Client: The target is a bacterial DUF465 domain-containing protein.

Target sequence: MSQYDELKAELIATDDEFRRLFEEHQASERRLEEINQKSLLSQEDEAEEKKIKLHKLVLKDRMEGILRAHRESRVSA

Starting nanobody, numbered sequentially along the chain: QVQLVETGGGLVQPGGSLKLSCAASGSSITNYIMGWYRQAPGKQRELVATMVDDDLIYSEDSVKGRFTISRDNAKNTVYLQMNSLKPEDTAVYYCNADPLRGSDAEYWGQGTQVTVSS

This is the structural model for those sequences.
């Protein structure tokens, strides 16, 4: 529906770097879900959770940067 | 269930410094990924710096070396030390708390204005 959603889908299909970031973000989401399903977390689990959440934010920031650059290029062109 | 109140914004000359504070209440900041975001007029809100732990910190490239996120768990407060300020840093700065565990939505403060003007 939105031009944002269309660009994101296009980049997933056509840009190898964007697709890799997206897949890493999805894998991070799945690992967090696995950790969140545990009734008891070890200290290793808690440390992993923190690292994954930070990694996820970094991946999101990089993907948003790529999306902004493409949106601005299309408007300027 | 956390409430966030930012303070420390203001008008400053280029090259100047400001220290922003985000006082949290209702829950410990150690339960969250704490972050600073900013939004300039007409632009999307963007991540500035974030921390999960004292050793797990990220800052965006444009502020690296100039801005430092830190926290004081005893005061339940997160800080953003901003040095070498540029006109491009002019924005409303928001504190954010994203729960480390669970499915709760993230929490935002009301924002504090930083204006860098010659």
């Amino acid at each position: 529906m939105s031009q944002y959603d269309e660009l994101k889908a296009e980049l997933i299909a056509t840009d190898d770097e964007f697709r890799r970031l997206f897949e890493e973000h999805q894998a991070s989401e799945r690992r967090l879900e696995e950790i969140n399903q545990k009734s008891l977390l070890s200290q290793e689990d808690e440390a992993e959770e923190k690292k994954i959440k930070l990694h996820k934010l970094v991946l999101k920031d990089r993907m948003e940067g790529i999306l902004r650059a493409h949106r601005e290029s299309r408007v300027s062109a | 269930q956390v409430q966030l109140v930012e303070t420390g914004g203001g008008l400053v000359q280029p090259g100047g410094s400001l220290k922003l504070s985000c006082a949290a209440s209702g829950s410990s900041i150690t339960n969250y990924i704490m972050g600073w975001y900013r939004q300039a007029p007409g632009k999307q809100r963007e991540l500035v710096a974030t921390m999960v732990d004292d050793d797990l910190i990220y800052s965006e490239d444009s502020v690296k070396g100039r801005f430092t996120i830190s926290r004081d768990n005893a005061k339940n407060t997160v800080y953003l030390q901003m040095n070498s300020l540029k006109p491009e840093d002019t924005a409303v700065y928001y504190c954010n708390a994203d729960p480390l565990r669970g499915s709760d939505a993230e929490y935002w403060g009301q924002g504090t204005q930083v204006t860098v003007s010659s």

Consultant: All the structures and outcomes here are computed, from assessing the interface in predicted complexes, and none is measured.

Client: What does Asp53→Ser do in the nanobody's CDR2 loop?

Consultant: Predicted binding is weaker. Asp53 forms a salt bridge with the target's Lys50, whereas serine, short and uncharged, finds no lasting partner. The nanobody's Leu100 also loses touch with that lysine. The negative charge probably helps position this design, which remains the current lead.

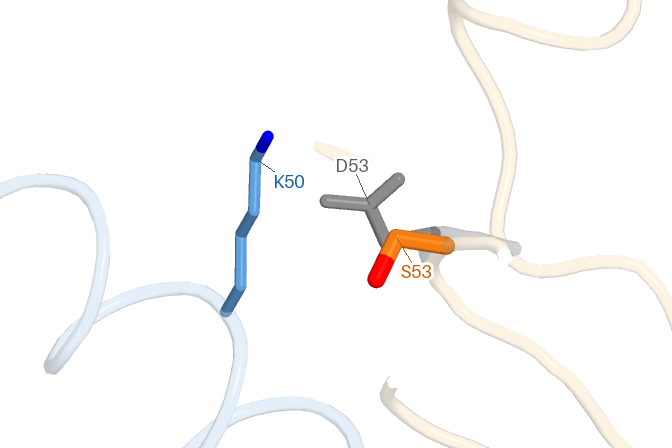
Asp53→Ser beside target Lys50, with the old side chain gray, the new one orange and target residues blue. Throughout, dashed lines are the polar contacts of just the one model drawn; the text goes by what most predictions agree on, which may be fewer bonds.

Client: And Leu56→Ala, in the same loop?

Consultant: It ranks about the same. Leucine lies against the target's Lys50, Lys51 and Leu54, while alanine only grazes the latter two. Leu100 again leaves Lys50, and the nanobody's Arg101 comes close to the like-charged target Lys53. The contacts don't explain why this costs so little. Leucine stays.

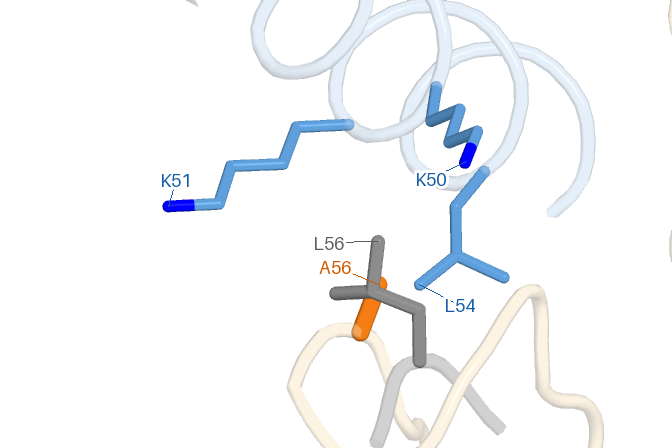
Leu56→Ala with target Lys50, Lys51 and Leu54.

Client: How does Asp53→Phe/Pro99→Ser/Arg101→Tyr fare?

Consultant: The variant is far less likely to bind, by the model, and has no reliable placement. In the current lead, Asp53 pairs with target Lys50, and in CDR3 the Pro99 backbone hydrogen-bonds to target Lys53. Arg101 rests on the target's Leu41 and forms salt bridges with its Glu46 and Glu49. Removing both charges could be costly, but the mutations can't be judged separately.

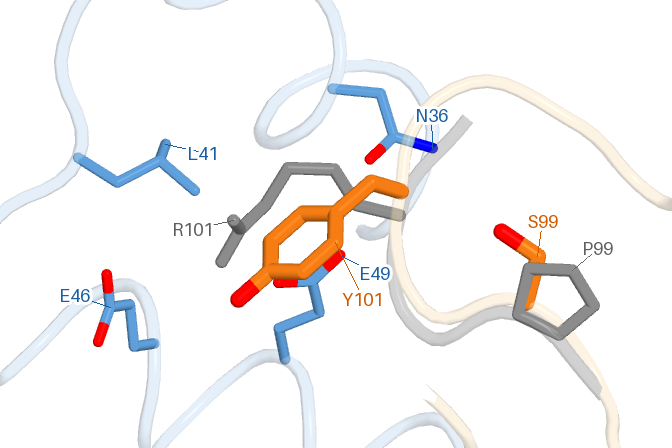
Arg101→Tyr and Pro99→Ser, overlaid on the current lead's pose, with target Asn36, Leu41, Glu46 and Glu49.

Client: What about Ile33→Thr/Leu56→Phe/Arg101→Lys?

Consultant: The modelled interaction gets much weaker, and the pose is uncertain. Ile33, in CDR1, normally leans on target Lys53, and threonine offers less nonpolar surface. Phenylalanine adds bulk near target Leu54. Lysine keeps the charge at 101 but lacks arginine's broad hydrogen-bonding tip. Any of these might contribute.

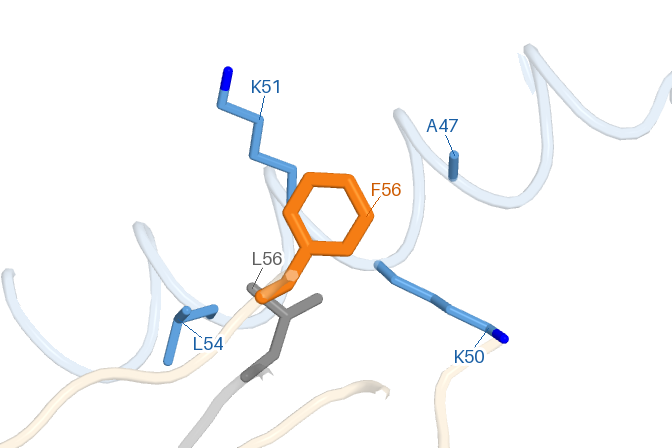
Leu56→Phe with target Ala47, Lys50, Lys51 and Leu54.

Client: What happens with Asp53→Gln alone?

Consultant: It ranks worse, without a dependable pose. Glutamine can hydrogen-bond but cannot replace the salt bridge to target Lys50. Together with the serine result, this suggests polarity alone is insufficient here in the starting design.

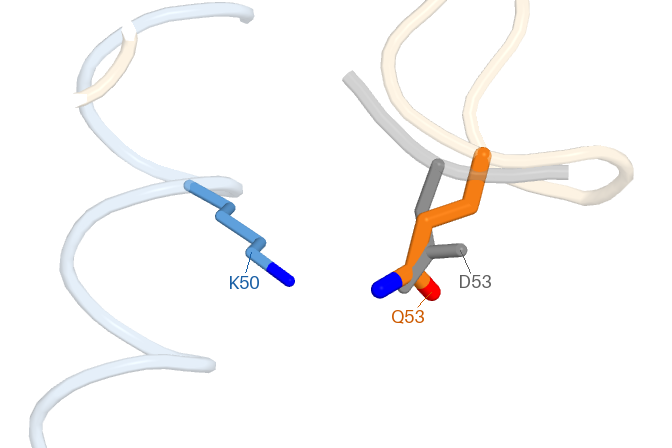
Asp53→Gln beside target Lys50.

Client: And Asp53→Glu/Leu100→Met/Arg101→Asn?

Consultant: Predicted binding is far weaker, and the model cannot settle on an arrangement. Glutamate keeps the charge facing target Lys50 but lengthens the side chain, and methionine replaces the leucine touching that same residue. Asparagine removes the charge that pairs with the target's glutamates. That is a plausible cause, though it isn't isolated.

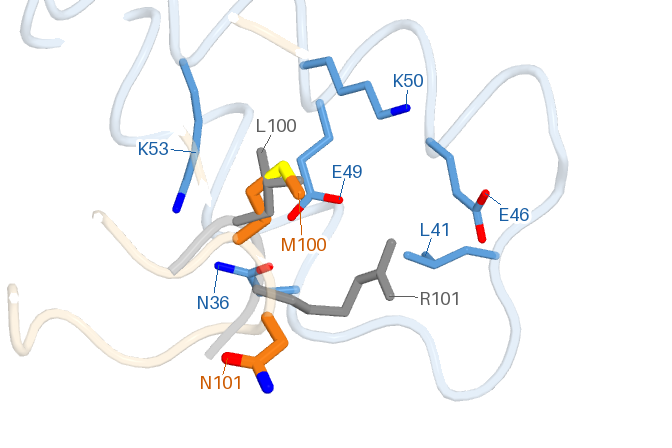
Leu100→Met and Arg101→Asn, overlaid on the current lead's pose, with target Asn36, Leu41, Glu46, Glu49, Lys50 and Lys53.

Client: How about Thr50→Arg/Leu100→Thr/Gly102→Lys?

Consultant: This ranks much worse, with no trustworthy pose. In the current lead, CDR2's Thr50 touches target Leu54, Leu100 covers target Lys50, and Gly102 has no consistent partner. The variant adds positive charges near a lysine-rich helix and trims nonpolar surface at 100, so repulsion and poorer packing are both possible.

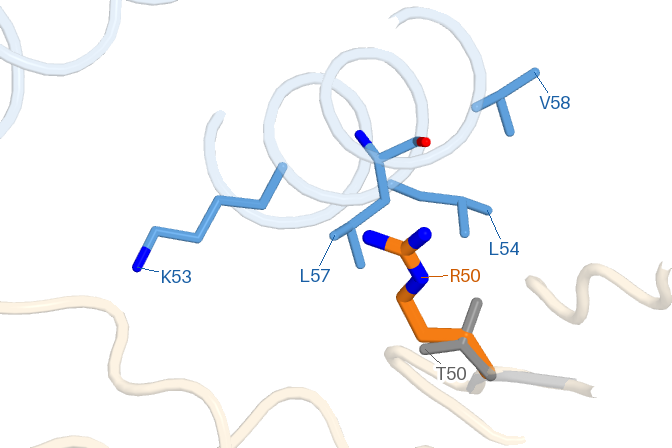
Thr50→Arg, overlaid on the current lead's pose, with target Lys53, Leu54, Leu57 and Val58.

Client: What does Ile33→Val do?

Consultant: Predicted binding is essentially unchanged. Valine still reaches target Lys53, so a slightly smaller nonpolar group seems adequate. Elsewhere, Arg101 gains a hydrogen bond to target Asn36, while Val52 leaves target Leu54 and Leu100 loses its backbone bond to target Lys53. The current lead keeps isoleucine.

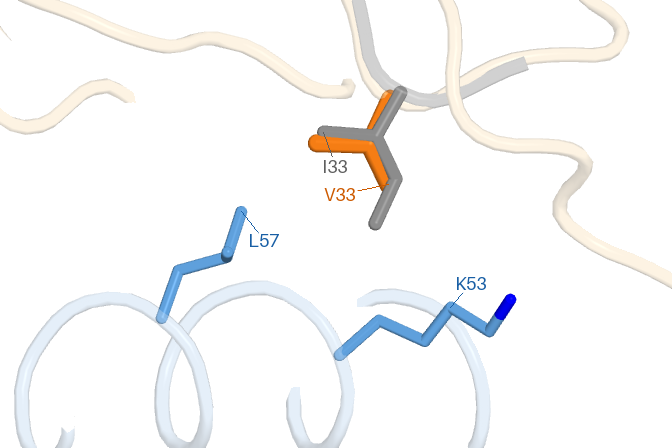
Ile33→Val with target Lys53 and Leu57.

Client: And Leu56→Ser?

Consultant: The modelled interaction gets weaker. Serine only brushes the target's Lys50, Lys51 and Leu54, where leucine fits against them. Since alanine is tolerated, small size alone is an unlikely explanation. A polar hydroxyl may be poorly suited to a patch made of leucine and the hydrocarbon stems of lysines.

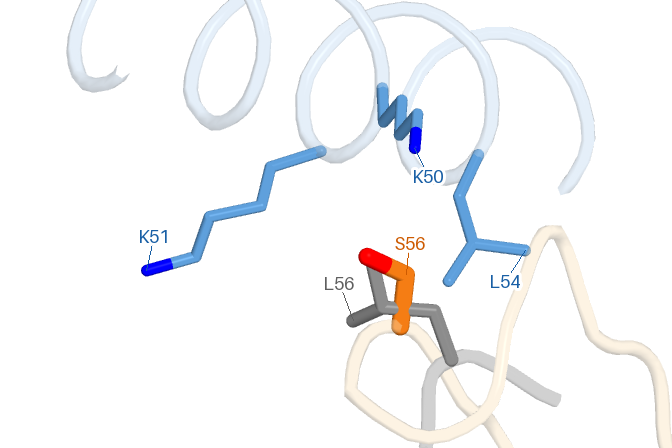
Leu56→Ser with target Lys50, Lys51 and Leu54.

Client: What comes of Ile29→Phe/Leu100→Ile/Glu106→Gln?

Consultant: Predicted binding is stronger, and this becomes the current lead. Ile100 keeps leucine's contact with target Lys50 and adds target Glu49, though the backbone bond to Lys53 drops out. Arg101 now also lies along Glu49 and hydrogen-bonds to the backbone of target Ile35, while Val52 loses target Leu54.

Positions 29, in CDR1, and 106, in CDR3, have no regular target contact before or after. Isoleucine's branching may improve the loop's fit, but the other mutations could act indirectly.

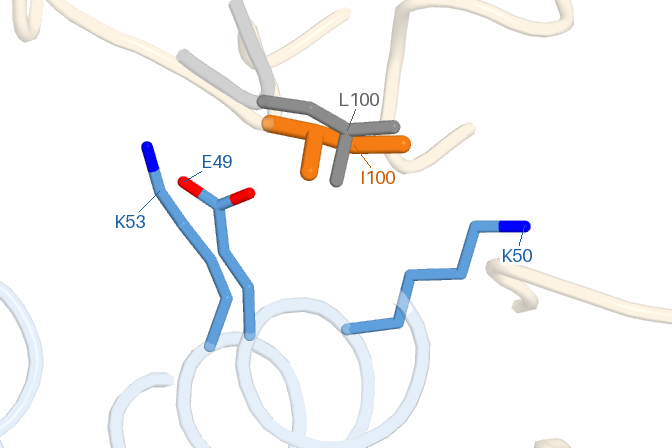
Leu100→Ile with target Glu49, Lys50 and Lys53.

Client: How does Arg101→Phe affect that design?

Consultant: It is much less likely to bind, by the model, and no clear pose emerges. Arginine here hydrogen-bonds to the target's backbone at Ile35 and Asn36, lies against Leu41 and Glu49, and forms a salt bridge with Glu49. Phenylalanine offers nonpolar surface but neither charge nor side-chain hydrogen bonds. This single mutation points to Arg101 as an anchor, consistent with the earlier variants that replace it.

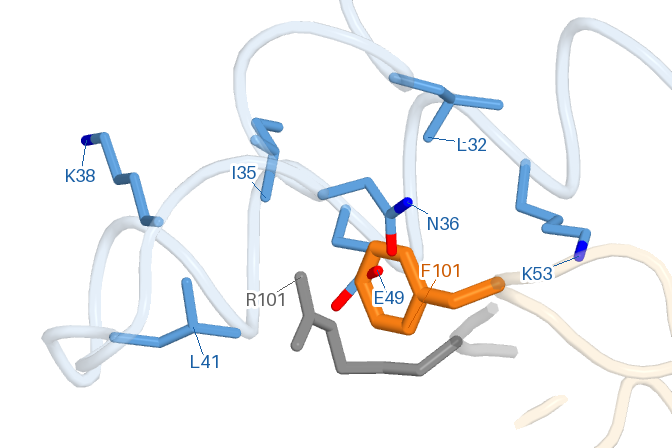
Arg101→Phe, overlaid on the current lead's pose, with target Leu32, Ile35, Asn36, Lys38, Leu41, Glu49 and Lys53.

Client: What about Leu56→Trp?

Consultant: It ranks far worse, and the nanobody's placement becomes unreliable. The large, rigid ring probably cannot fit where leucine meets the target's Lys50, Lys51 and Leu54. The earlier variant containing phenylalanine here agrees, although it carries other mutations too.

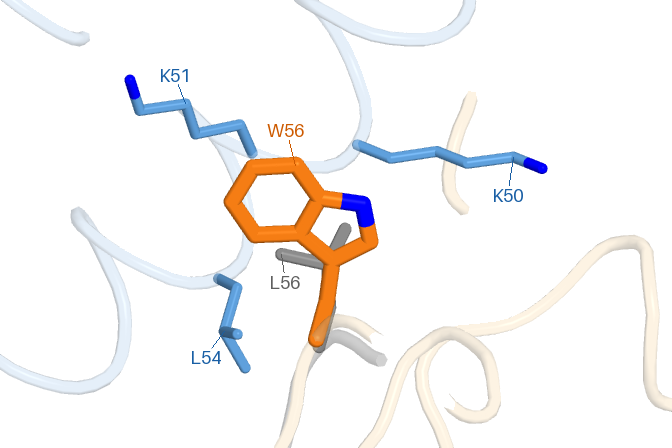
Leu56→Trp with target Lys50, Lys51 and Leu54.

Client: And Asp98→Leu, in CDR3?

Consultant: The modelled interaction gets stronger, so leucine joins the current lead. Aspartate only skims the target's Lys53 and Leu57, whereas leucine settles against Lys53. Nearby, Ile33 gains target Leu54, Thr50 gains target Leu57, and the Ser103 backbone hydrogen-bonds to Lys53. A salt bridge between the nanobody's Glu46 and target Arg68 is lost.

An acid might seem the natural neighbor for lysine, but lysine has a long hydrocarbon stem. This position apparently does better covering that stem than offering an opposite charge.

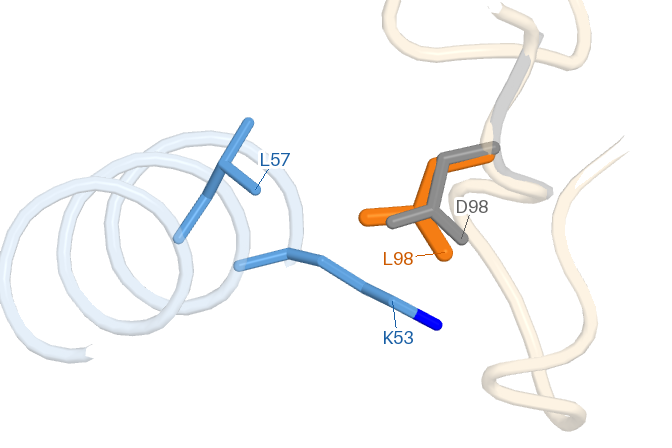
Asp98→Leu with target Lys53 and Leu57.

Client: What does Gly102→Ala change?

Consultant: The variant ranks about level with the current lead. Glycine's backbone hydrogen-bonds to target Lys53 in this design, while alanine makes only slight contact with target Asn36. That bond seems dispensable, and the added methyl brings no evident benefit, so glycine stays.

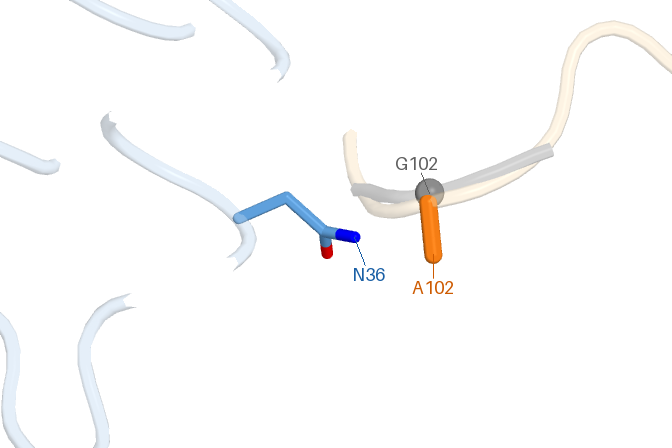
Gly102→Ala beside target Asn36.

Client: How does Asn31→Asp/Thr50→Met/Pro99→Gln do?

Consultant: By the model, it is more likely to bind, and all three mutations carry forward. Met50 meets the target's Leu54 and Leu57 as threonine does, but with a longer, more hydrophobic side chain. Gln99 retains the backbone bond to target Lys53, and position 31, in CDR1, still has no regular partner. The nanobody's Leu47 gains contact with target Val58, and its Leu56 and Tyr58 with target Leu54.

Better coverage of this nonpolar patch is a reasonable inference, though methionine can't take sole credit. Arg101 loses its packing against target Glu49, and the Asp53 salt bridge to target Lys50 disappears, so that bridge isn't essential in every setting.

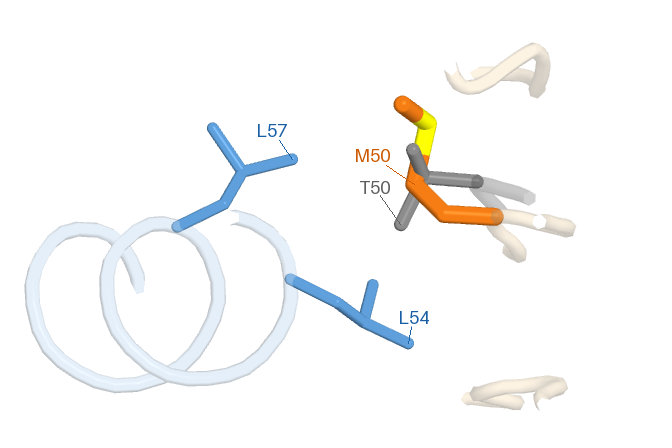
Thr50→Met with target Leu54 and Leu57.

Client: What about Leu56→Ile/Leu98→Phe/Ile100→Lys?

Consultant: Predicted binding is much weaker, with no convincing arrangement. In the current lead, Leu56 touches the target's Lys51 and Leu54, Leu98 its Lys53 and Leu57, and Ile100 its Glu49 and Lys50. The variant reshapes the first two and puts a positive charge near target lysines. Crowding or repulsion could be responsible.

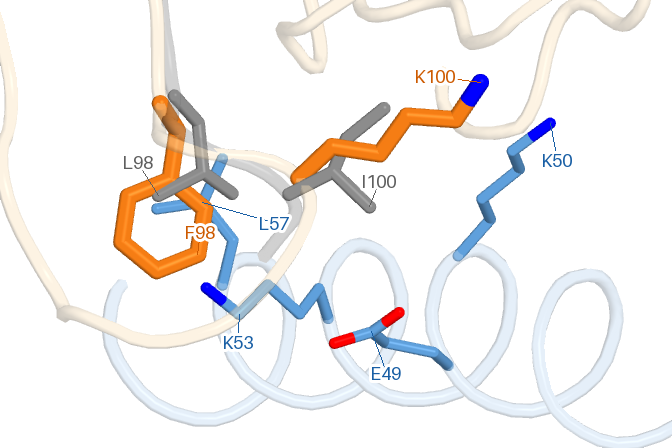
Ile100→Lys and Leu98→Phe, overlaid on the current lead's pose, with target Glu49, Lys50, Lys53 and Leu57.

Client: And Ile33→Phe/Leu98→Tyr/Asp104→Asn?

Consultant: That ranks worse. Phe33 keeps the target's Lys53 and Leu54 and adds Leu57, but Tyr98 holds only Leu57, giving up Lys53. Asp104, in CDR3, forms salt bridges with the target's Lys53 and Lys56, whereas asparagine just grazes Lys53. Although the nanobody's Leu56 regains target Lys50, Gln99 loses its backbone bond, Ile100 leaves target Glu49 and Arg101 leaves target Leu41. CDR3 appears to loosen, whether from the rings, the lost charge or both.

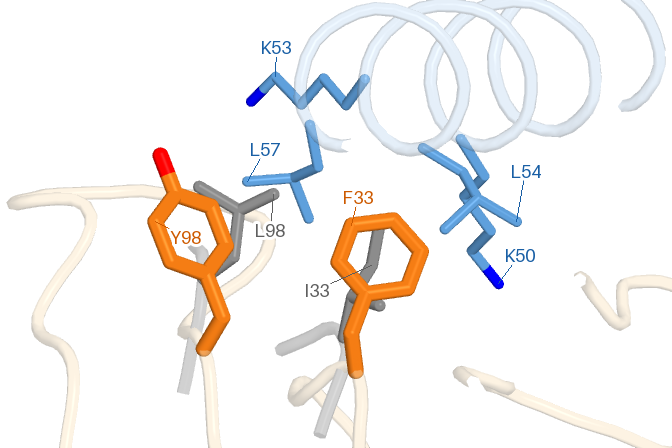
Ile33→Phe and Leu98→Tyr with target Lys50, Lys53, Leu54 and Leu57.

Client: What happens with Leu56→Met/Ile57→Leu/Gly102→Ser?

Consultant: The modelled interaction gets weaker. None of the new residues holds a consistent target contact. Gone are Leu56's packing against the target's Lys51 and Leu54, Ile57's light touch on Leu54, and the backbone bond Gly102 now makes to target Asn36. Ile33 shifts from the target's Lys53 and Leu54 to Lys50, and Leu47 leaves target Val58.

The Asp53 salt bridge returns and the nanobody's Tyr37 hydrogen-bonds to target Asp61, but these apparently don't make up for the lost packing. No single mutation can be blamed.

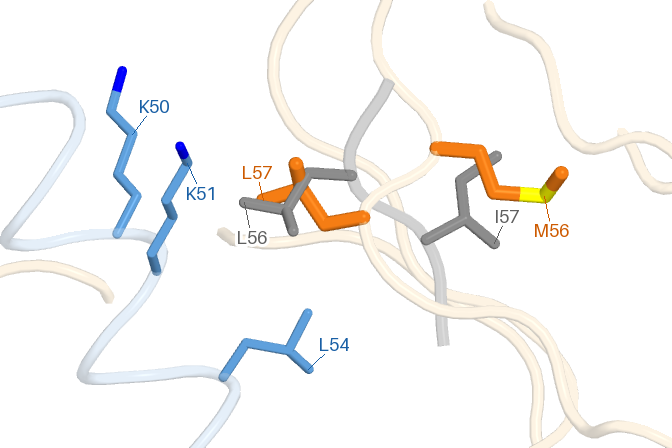
Leu56→Met and Ile57→Leu with target Lys50, Lys51 and Leu54.

Client: Which design is best overall?

Consultant: The one carrying Ile29→Phe/Asn31→Asp/Thr50→Met/Asp98→Leu/Pro99→Gln/Leu100→Ile/Glu106→Gln. It ranks far better than the start, though its predicted interface is only moderately confident.

Its sequence is: QVQLVETGGGLVQPGGSLKLSCAASGSSFTDYIMGWYRQAPGKQRELVAMMVDDDLIYSEDSVKGRFTISRDNAKNTVYLQMNSLKPEDTAVYYCNALQIRGSDAQYWGQGTQVTVSS

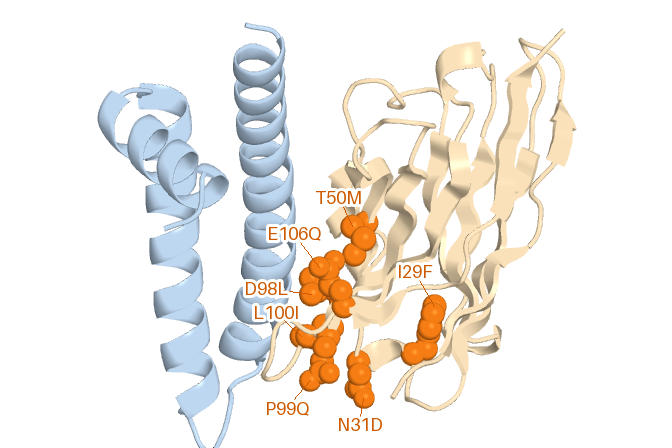
The whole final complex, with the target pale blue, the nanobody pale orange and side chains that differ from the start as orange spheres.

Client: So what does this target want from a binder?

Consultant: The predictions favor nonpolar coverage of one helix face, formed by the target's Leu54, Leu57 and Val58 and the stems of Lys50, Lys51 and Lys53. The nanobody supplies it with aliphatic side chains at 33, 47, 52, 56, 98 and 100, plus Met50 and Tyr58. Leucine is preferred over aspartate at 98, while valine at 33 and alanine at 56 are tolerated in the starting design.

They also favor specific charge pairs: Arg101 with the target's Glu46 and Glu49 and, less firmly established, Asp104 with its Lys53 and Lys56. Asp53 helps the starting design, although its bridge is absent from the final one. The CDR3 backbone hydrogen-bonds to target Lys53 and Asn36, and framework residues Gly42 and Gln44 reach target Arg68.

The clearest things to avoid are replacing Arg101 and putting tryptophan or serine at 56. Aromatic rings at 98 and extra positive charges near the target's lysines also look unfavorable, though that evidence comes only from combined mutations.